# Replacements in a nanobody against a probable [Fe-S]-dependent transcriptional repressor

The target was a probable [Fe-S]-dependent transcriptional repressor from bacteria.

Target sequence: MISLLQVRDAVALNGRADAKLLSHQLSASLSMVEAMLEQLTVMGKLEKLNATACLSGSCKQCPEVQQCDTVVYRIAGGY

Starting nanobody, numbered sequentially along its chain: QVQLVESGGGLVQPGGSLRLSCAASGFTVSNNVMTWVRQAPGKGPEWIATIYSSGRIYYDDSTKGRFTISRDNAKNTLYLQMTSLKPEDTALYYCAKDDGNIYSPYPWFMGYRGPGTQVTVSS

Co-folded model of the target and the binder:
Amino acid sequence: MISLLQVRDAVALNGRADAKLLSHQLSASLSMVEAMLEQLTVMGKLEKLNATACLSGSCKQCPEVQQCDTVVYRIAGGY
Amino acid sequence: QVQLVESGGGLVQPGGSLRLSCAASGFTVSNNVMTWVRQAPGKGPEWIATIYSSGRIYYDDSTKGRFTISRDNAKNTLYLQMTSLKPEDTALYYCAKDDGNIYSPYPWFMGYRGPGTQVTVSS
Repeated sequence: MISLLQVRDAVALNGRADAKLLSHQLSASLSMVEAMLEQLTVMGKLEKLNATACLSGSCKQCPEVQQCDTVVYRIAGGY
Repeated sequence: QVQLVESGGGLVQPGGSLRLSCAASGFTVSNNVMTWVRQAPGKGPEWIATIYSSGRIYYDDSTKGRFTISRDNAKNTLYLQMTSLKPEDTALYYCAKDDGNIYSPYPWFMGYRGPGTQVTVSS
């Protein structure tokens, strides 16, 4: 079973990540990764970003598509 | 002092239903991250569902659609409604309160939890 540390570290390694990306990278269920990302956010370890921004990482669709509704996370208080 | 007491388990036939209860004291259920977890003999803990203070809910895929987590803020109680029960659901069921420990291998599974309630699904 994956740990909160593994999820936190995977976010840090990617810079910005969503649940779908980490589900594939960590070979864990999407539901569990979503829950762990929420838990880390509640703990103040991650912060949520505006999913409509065209960012590198898990949400690669540019604003012209306007269909990126994925919650994106980064390390809170980050660099 | 944080205390959690699970109840509502028992022996049930396949296809049956049960509602588990988790009476909480020493904290407010609605202000905390609450989780149902189960453990069958000889197996590691298995995450079932988590409800956040916001009301956001997450389910494990294996029980999604059959199990429903809920809470009653007036009674300070967490519930797990189980339907379409299978022999594979036989386990000791625990409710858990988050302990805030990022280093736990089973983070909100191994926090504060009660003694559990046994669910046995057998013909």

All complexes described here were modeled, and the binding outcomes drawn from them were predictions rather than measurements.

## Design 1: Y58F

Y58F, in the binder's CDR2, was predicted to be harmless, and the starting design remained the reference. Tyrosine had rested against target residues E34, A35 and E38, and phenylalanine did the same. The two differ only by a hydroxyl, so the ring appeared sufficient in this setting.

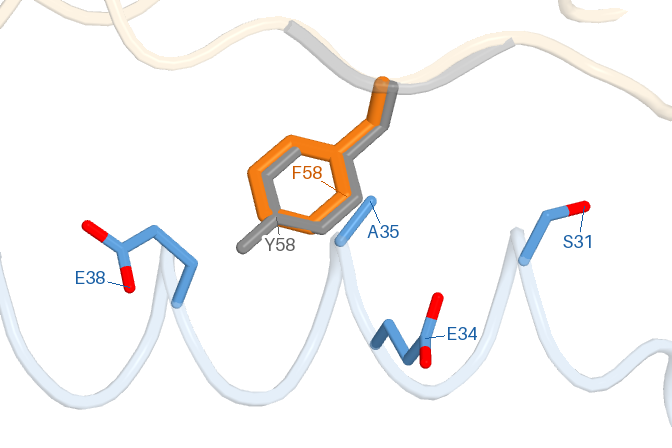
Y58F, with the old side chain in gray, the new one in orange, and target residues S31, E34, A35 and E38 in blue. Each close-up shows one of several predicted models, with close polar atoms joined by dashes; the text follows the consensus of the predictions, so the two can differ.

## Design 2: Y106L

With Y106L in CDR3, the design outperformed the starting nanobody in silico and became the reference. Tyrosine had touched target M1, whereas leucine made no lasting contact with the target.

Elsewhere, binder W108 gained packing against target L4 and M32, and binder Y58 formed a hydrogen bond to target E38. Binder I102 lost target R8, and binder P107 lost target L4 and M36. The benefit may therefore have been indirect, arising from how the loop settled around W108.

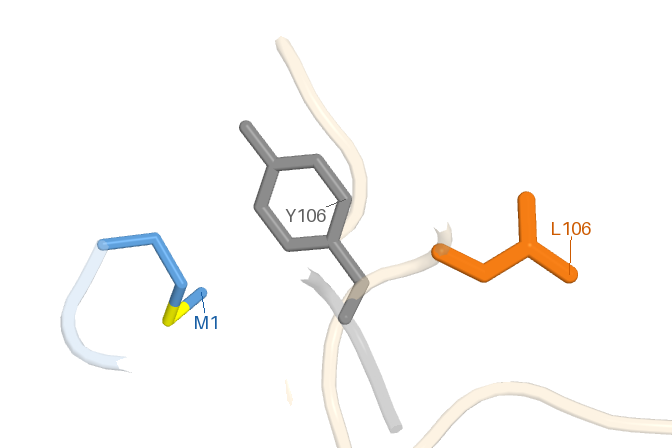
Y106L beside target residue M1.

## Design 3: Y52F

The CDR2 replacement Y52F was predicted to be helpful and joined Y106L in the reference. Tyrosine had hydrogen-bonded to target Q39 and to the backbone of target A35 and Q39. Phenylalanine gave up those bonds but kept the packing against target E38, Q39 and V42. Binder I102 regained target R8, while the hydrogen bonds from binder Y58 to target E38 and binder D61 to target S31 disappeared.

A polar group must shed water to enter an interface, and the tyrosine hydroxyl's bonds may not have repaid that cost.

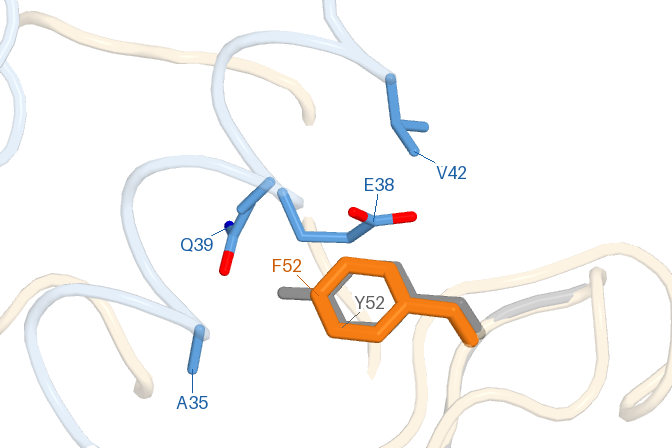
Y52F with target residues A35, E38, Q39 and V42.

## Design 4: R56K

R56K, in CDR2, matched the reference in silico and was not carried forward. Lysine formed a salt bridge with target E38, but like arginine it sat near the positive charge of target K48. Both side chains thus faced a mixed electrostatic environment, which may explain why the new bridge brought no clear advantage.

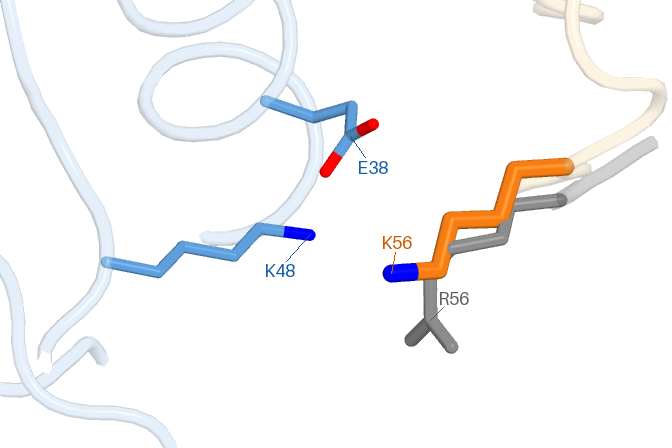
R56K with target residues E38 and K48.

## Design 5: N31S

In CDR1, N31S was predicted to be neutral, leaving the reference unchanged. Neither asparagine nor serine made a sustained contact with the target, consistent with an exchange of small polar residues outside the binding surface.

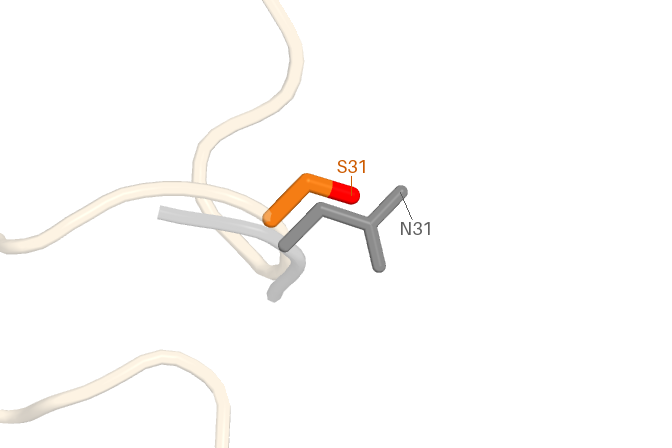
The binder's N31S replacement, with no target residue near enough to draw.

## Design 6: D98T

The design carrying D98T in CDR3 outperformed the reference in silico and took its place, with Y106L and Y52F retained. Aspartate had hydrogen-bonded to target Q39, which threonine only grazed. Meanwhile, binder Y58 recovered its hydrogen bond to target E38.

A carboxylate is costly to remove from water, and a neutral glutamine may have offered too little compensation. The restored Y58 bond could also have contributed.

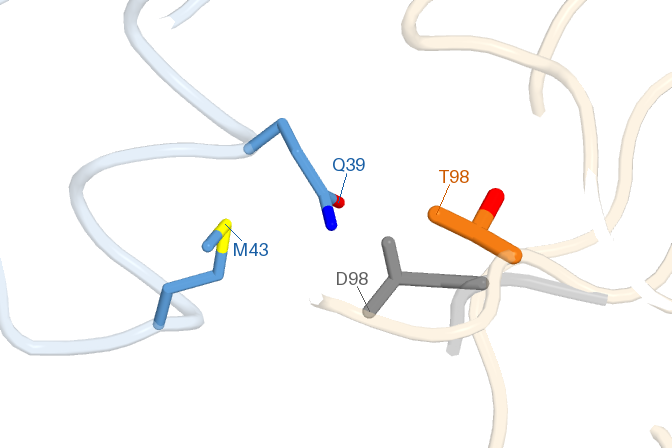
D98T with target residues Q39 and M43.

## Design 7: Y59S

Y59S, in CDR2, was predicted to be harmless but was not adopted. This position hydrogen-bonded to target S31 through its backbone, so serine could keep the bond without the ring. A salt bridge between binder R56 and target E38, present in the reference by this stage, was lost without an evident penalty.

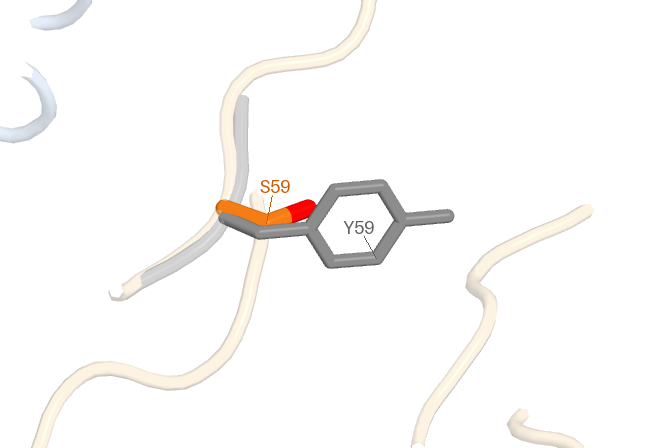
Y59S, with no target residue close enough to be shown.

## Design 8: I102P

The CDR3 replacement I102P performed on a par with the reference in silico, so isoleucine stayed. It had lain against target L4, L5, R8 and L40, while proline kept L5 and reached target M43. Both side chains are nonpolar, and the new methionine contact may have offset those that were lost.

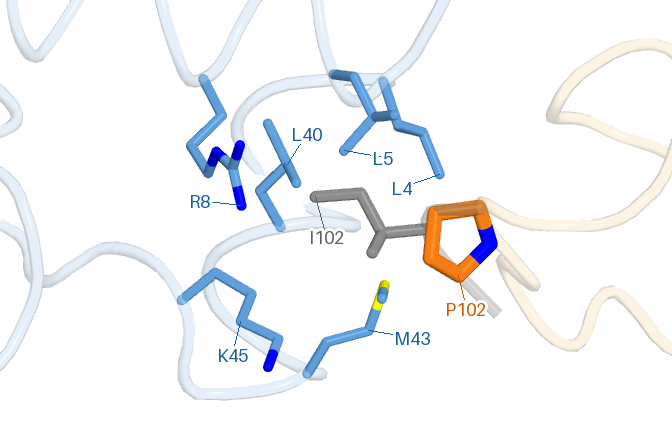
I102P among target residues L4, L5, R8, L40, M43 and K45.

## Design 9: F52V

F52V was predicted to be very harmful and was discarded. Phenylalanine had spanned target E38, Q39 and V42, but valine scarcely reached E38. Binder Y58 also lost its hydrogen bond to target E38, and binder P107 parted from target M1. Hydrophobic character alone seemed insufficient here, probably because a short, branched side chain could not cover the same stretch of target helix.

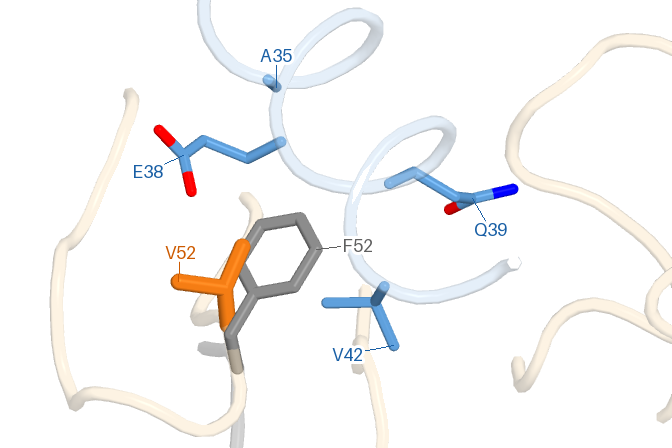
F52V with target residues A35, E38, Q39 and V42.

## Design 10: Y103W

Y103W, in CDR3, made no appreciable difference in silico, and the reference stood. Tyrosine and tryptophan both leaned on target L5. The larger ring found no additional partner, suggesting that extra aromatic surface had little to offer at this spot.

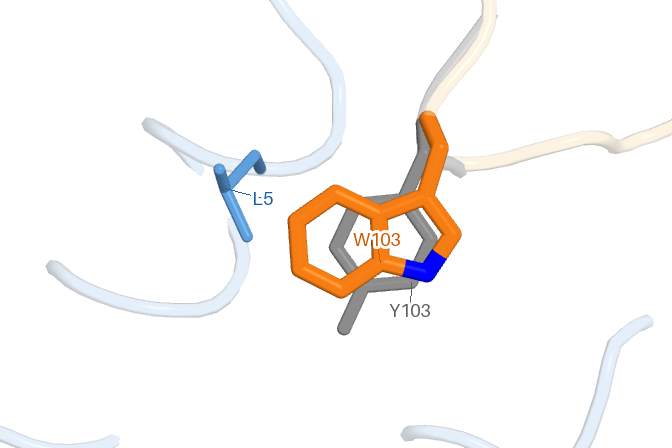
Y103W beside target residue L5.

## Design 11: Y58R

With Y58R, the design underperformed the reference in silico and was set aside. Arginine stayed against target E34 and A35 but lost both the packing and the hydrogen bond with target E38. Despite its positive charge, it formed no salt bridge with either glutamate.

Binder F52 traded target V42 for A35, and binder Y59 lost its backbone bond to target S31. New contacts with target Q39, packing from binder V33 and a hydrogen bond from binder T98, did not compensate. Given the earlier tolerance of phenylalanine, a flat ring seemed to suit position 58 better than a complementary charge.

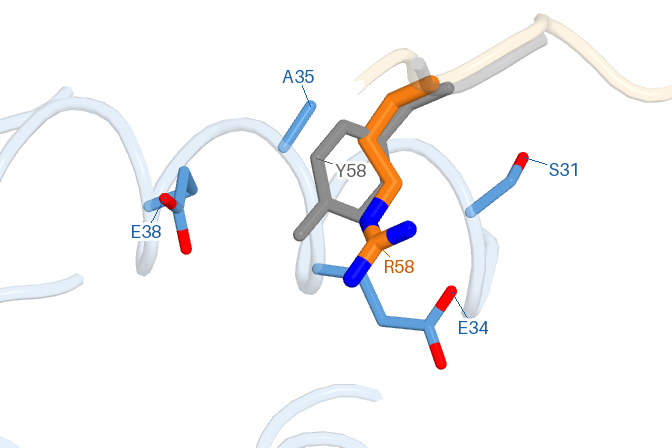
Y58R with target residues S31, E34, A35 and E38.

## Design 12: F52H

F52H underperformed in silico by a wide margin, and phenylalanine was retained. Histidine still lay against target E38 and Q39 and added a hydrogen bond to the backbone of target A35, but it lost target V42. Binder W47 lost target A35, and binder Y58 let go of target E38. New contacts arose from binder V33, P45 and I102 to target Q39, M1 and K45, respectively.

Together, the residues tried at position 52 suggested a need for a large, mostly nonpolar ring. Phenylalanine and tyrosine reached V42, whereas valine and histidine did not.

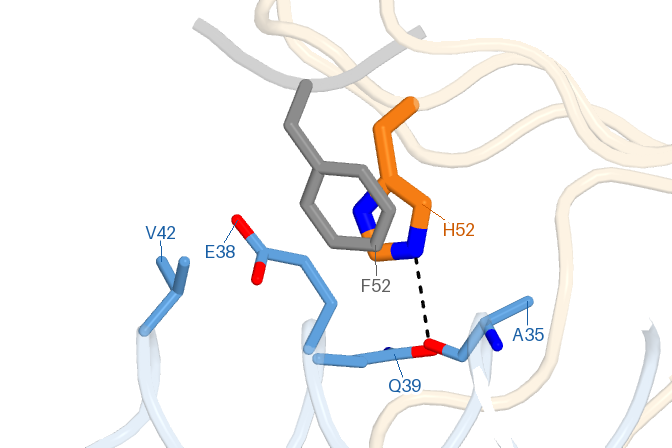
F52H with target residues A35, E38, Q39 and V42.

## Design 13: W108S

In CDR3, W108S was predicted to be harmful and was not kept. Tryptophan had covered a nonpolar patch formed by target L4, M32, A35 and M36. Serine retained only the M36 packing, although it hydrogen-bonded to the backbone of target I2 and L4.

Binder P45, I102 and F109 picked up target M1, M43 and M36, respectively. Binder R56 moved away from target K48, and both it and binder Y58 lost their polar links to target E38. The new contacts apparently could not replace the broad tryptophan ring.

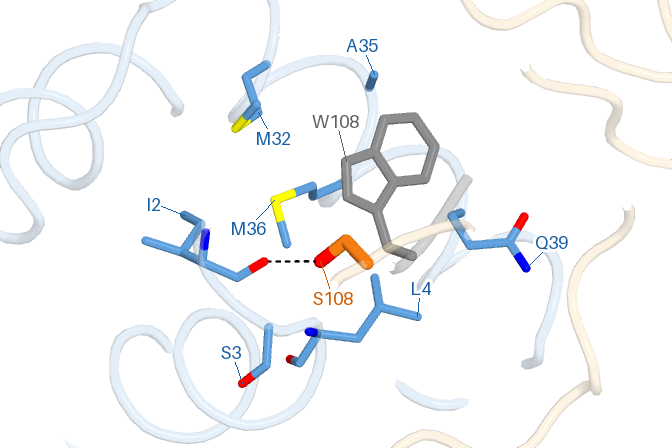
W108S with target residues including I2, L4, M32, A35 and M36.

## Design 14: P107D

The design with P107D in CDR3 underperformed in silico, so the reference kept proline. That residue had rested on target M1, whereas aspartate only brushed target L4. Binder I102 lost target L5 and R8 while gaining M43. Binder Y58 lost its hydrogen bond to target E38, and binder D61 regained one to target S31.

Proline restricts the backbone, so its removal may have loosened the loop. Placing a charge beside nonpolar residues may have added to the cost.

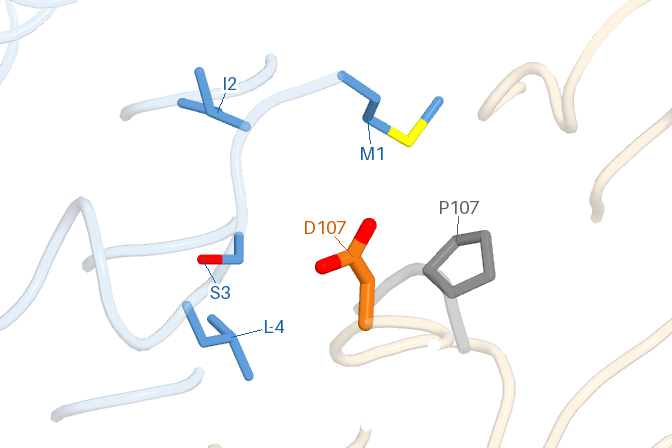
P107D with target residues M1, I2, S3 and L4.

## Design 15: W108L

W108L was predicted to be strongly harmful and was dropped. Leucine kept contact with target L4, A35 and M36 but exchanged M32 for Q39. As with serine, binder R56 drew away from target K48, and the polar links from binder R56 and Y58 to target E38 broke.

A nonpolar side chain was evidently not enough. The contacts did not explain why leucine carried a larger penalty than the smaller serine, though serine's bonds to the target backbone may have softened its loss.

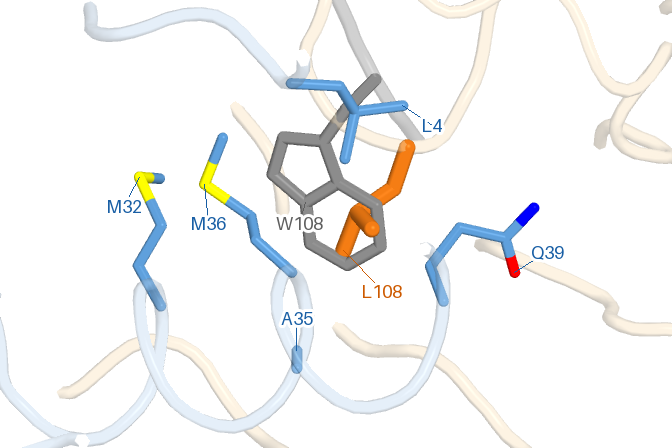
W108L with target residues L4, M32, A35, M36 and Q39.

## Design 16: W108F

The W108F design underperformed the reference in silico, and tryptophan stayed. Phenylalanine touched the same target residues, L4, M32, A35 and M36, so the contacts alone did not account for the result. The larger indole of tryptophan may have filled the patch more completely.

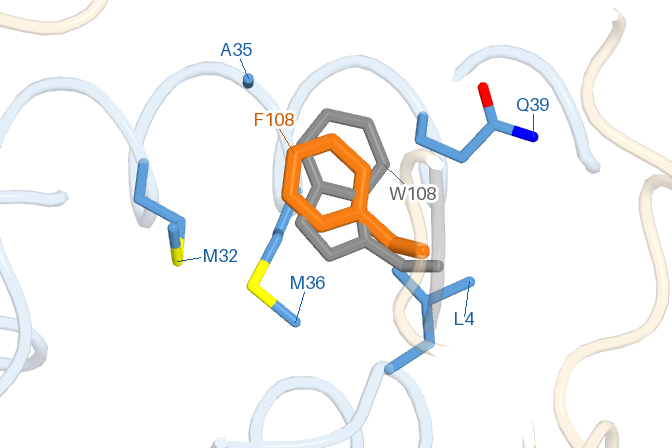
W108F with target residues L4, M32, A35, M36 and Q39.

## Design 17: F109S

F109S, in CDR3, was predicted to be harmful and left the reference unchanged. Phenylalanine had sat against target M1, while serine had no stable partner on the target. Neighboring binder W108 lost target L4, and target E38 lost its salt bridge with binder R56 and its hydrogen bond with binder Y58. Beyond making its own contact, F109 may have helped hold W108 in place.

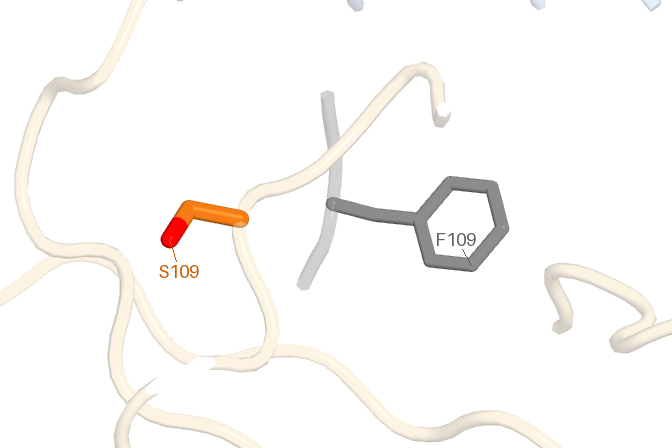
F109S, with the old binder laid onto the new pose and no target residue near enough to draw.

## The final design: Y52F, D98T and Y106L

The best design overall combined Y52F, D98T and Y106L. It far outperformed the starting nanobody in silico, and its interface was predicted with confidence.

Final sequence: QVQLVESGGGLVQPGGSLRLSCAASGFTVSNNVMTWVRQAPGKGPEWIATIFSSGRIYYDDSTKGRFTISRDNAKNTLYLQMTSLKPEDTALYYCAKTDGNIYSPLPWFMGYRGPGTQVTVSS

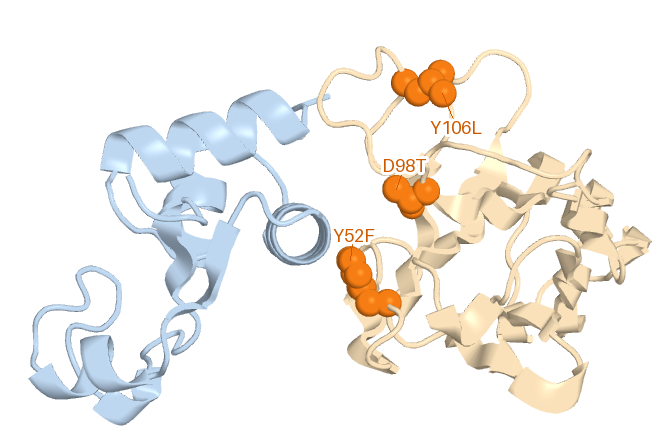
The whole final complex, with the target in pale blue, the binder in pale orange, and the side chains changed by Y52F, D98T and Y106L as orange spheres.

## What this target wanted from a binder

The predictions favored aromatic side chains laid against the target's helices. Binder position 52 did best with phenylalanine across target E38, Q39 and V42, and position 108 with tryptophan over target L4, M32, A35 and M36. Position 58 suited a ring against target E34, A35 and E38. Binder P107 and F109 met target M1 and perhaps supported CDR3, while framework W47 covered target S31, M32 and A35 but was never varied.

The models also preferred threonine to aspartate at binder position 98 and leucine to tyrosine at 106, although neither made substantial target contact. Binder positions 31, 56, 59, 102 and 103 each tolerated the one replacement tried.

The changes to avoid, according to the predictions, were a smaller or more polar residue at 52, a smaller one at 108, arginine at 58, aspartate at 107 and serine at 109. Hydrogen bonds alone were a poor guide: two helpful replacements gave them up, while several harmful ones created new ones.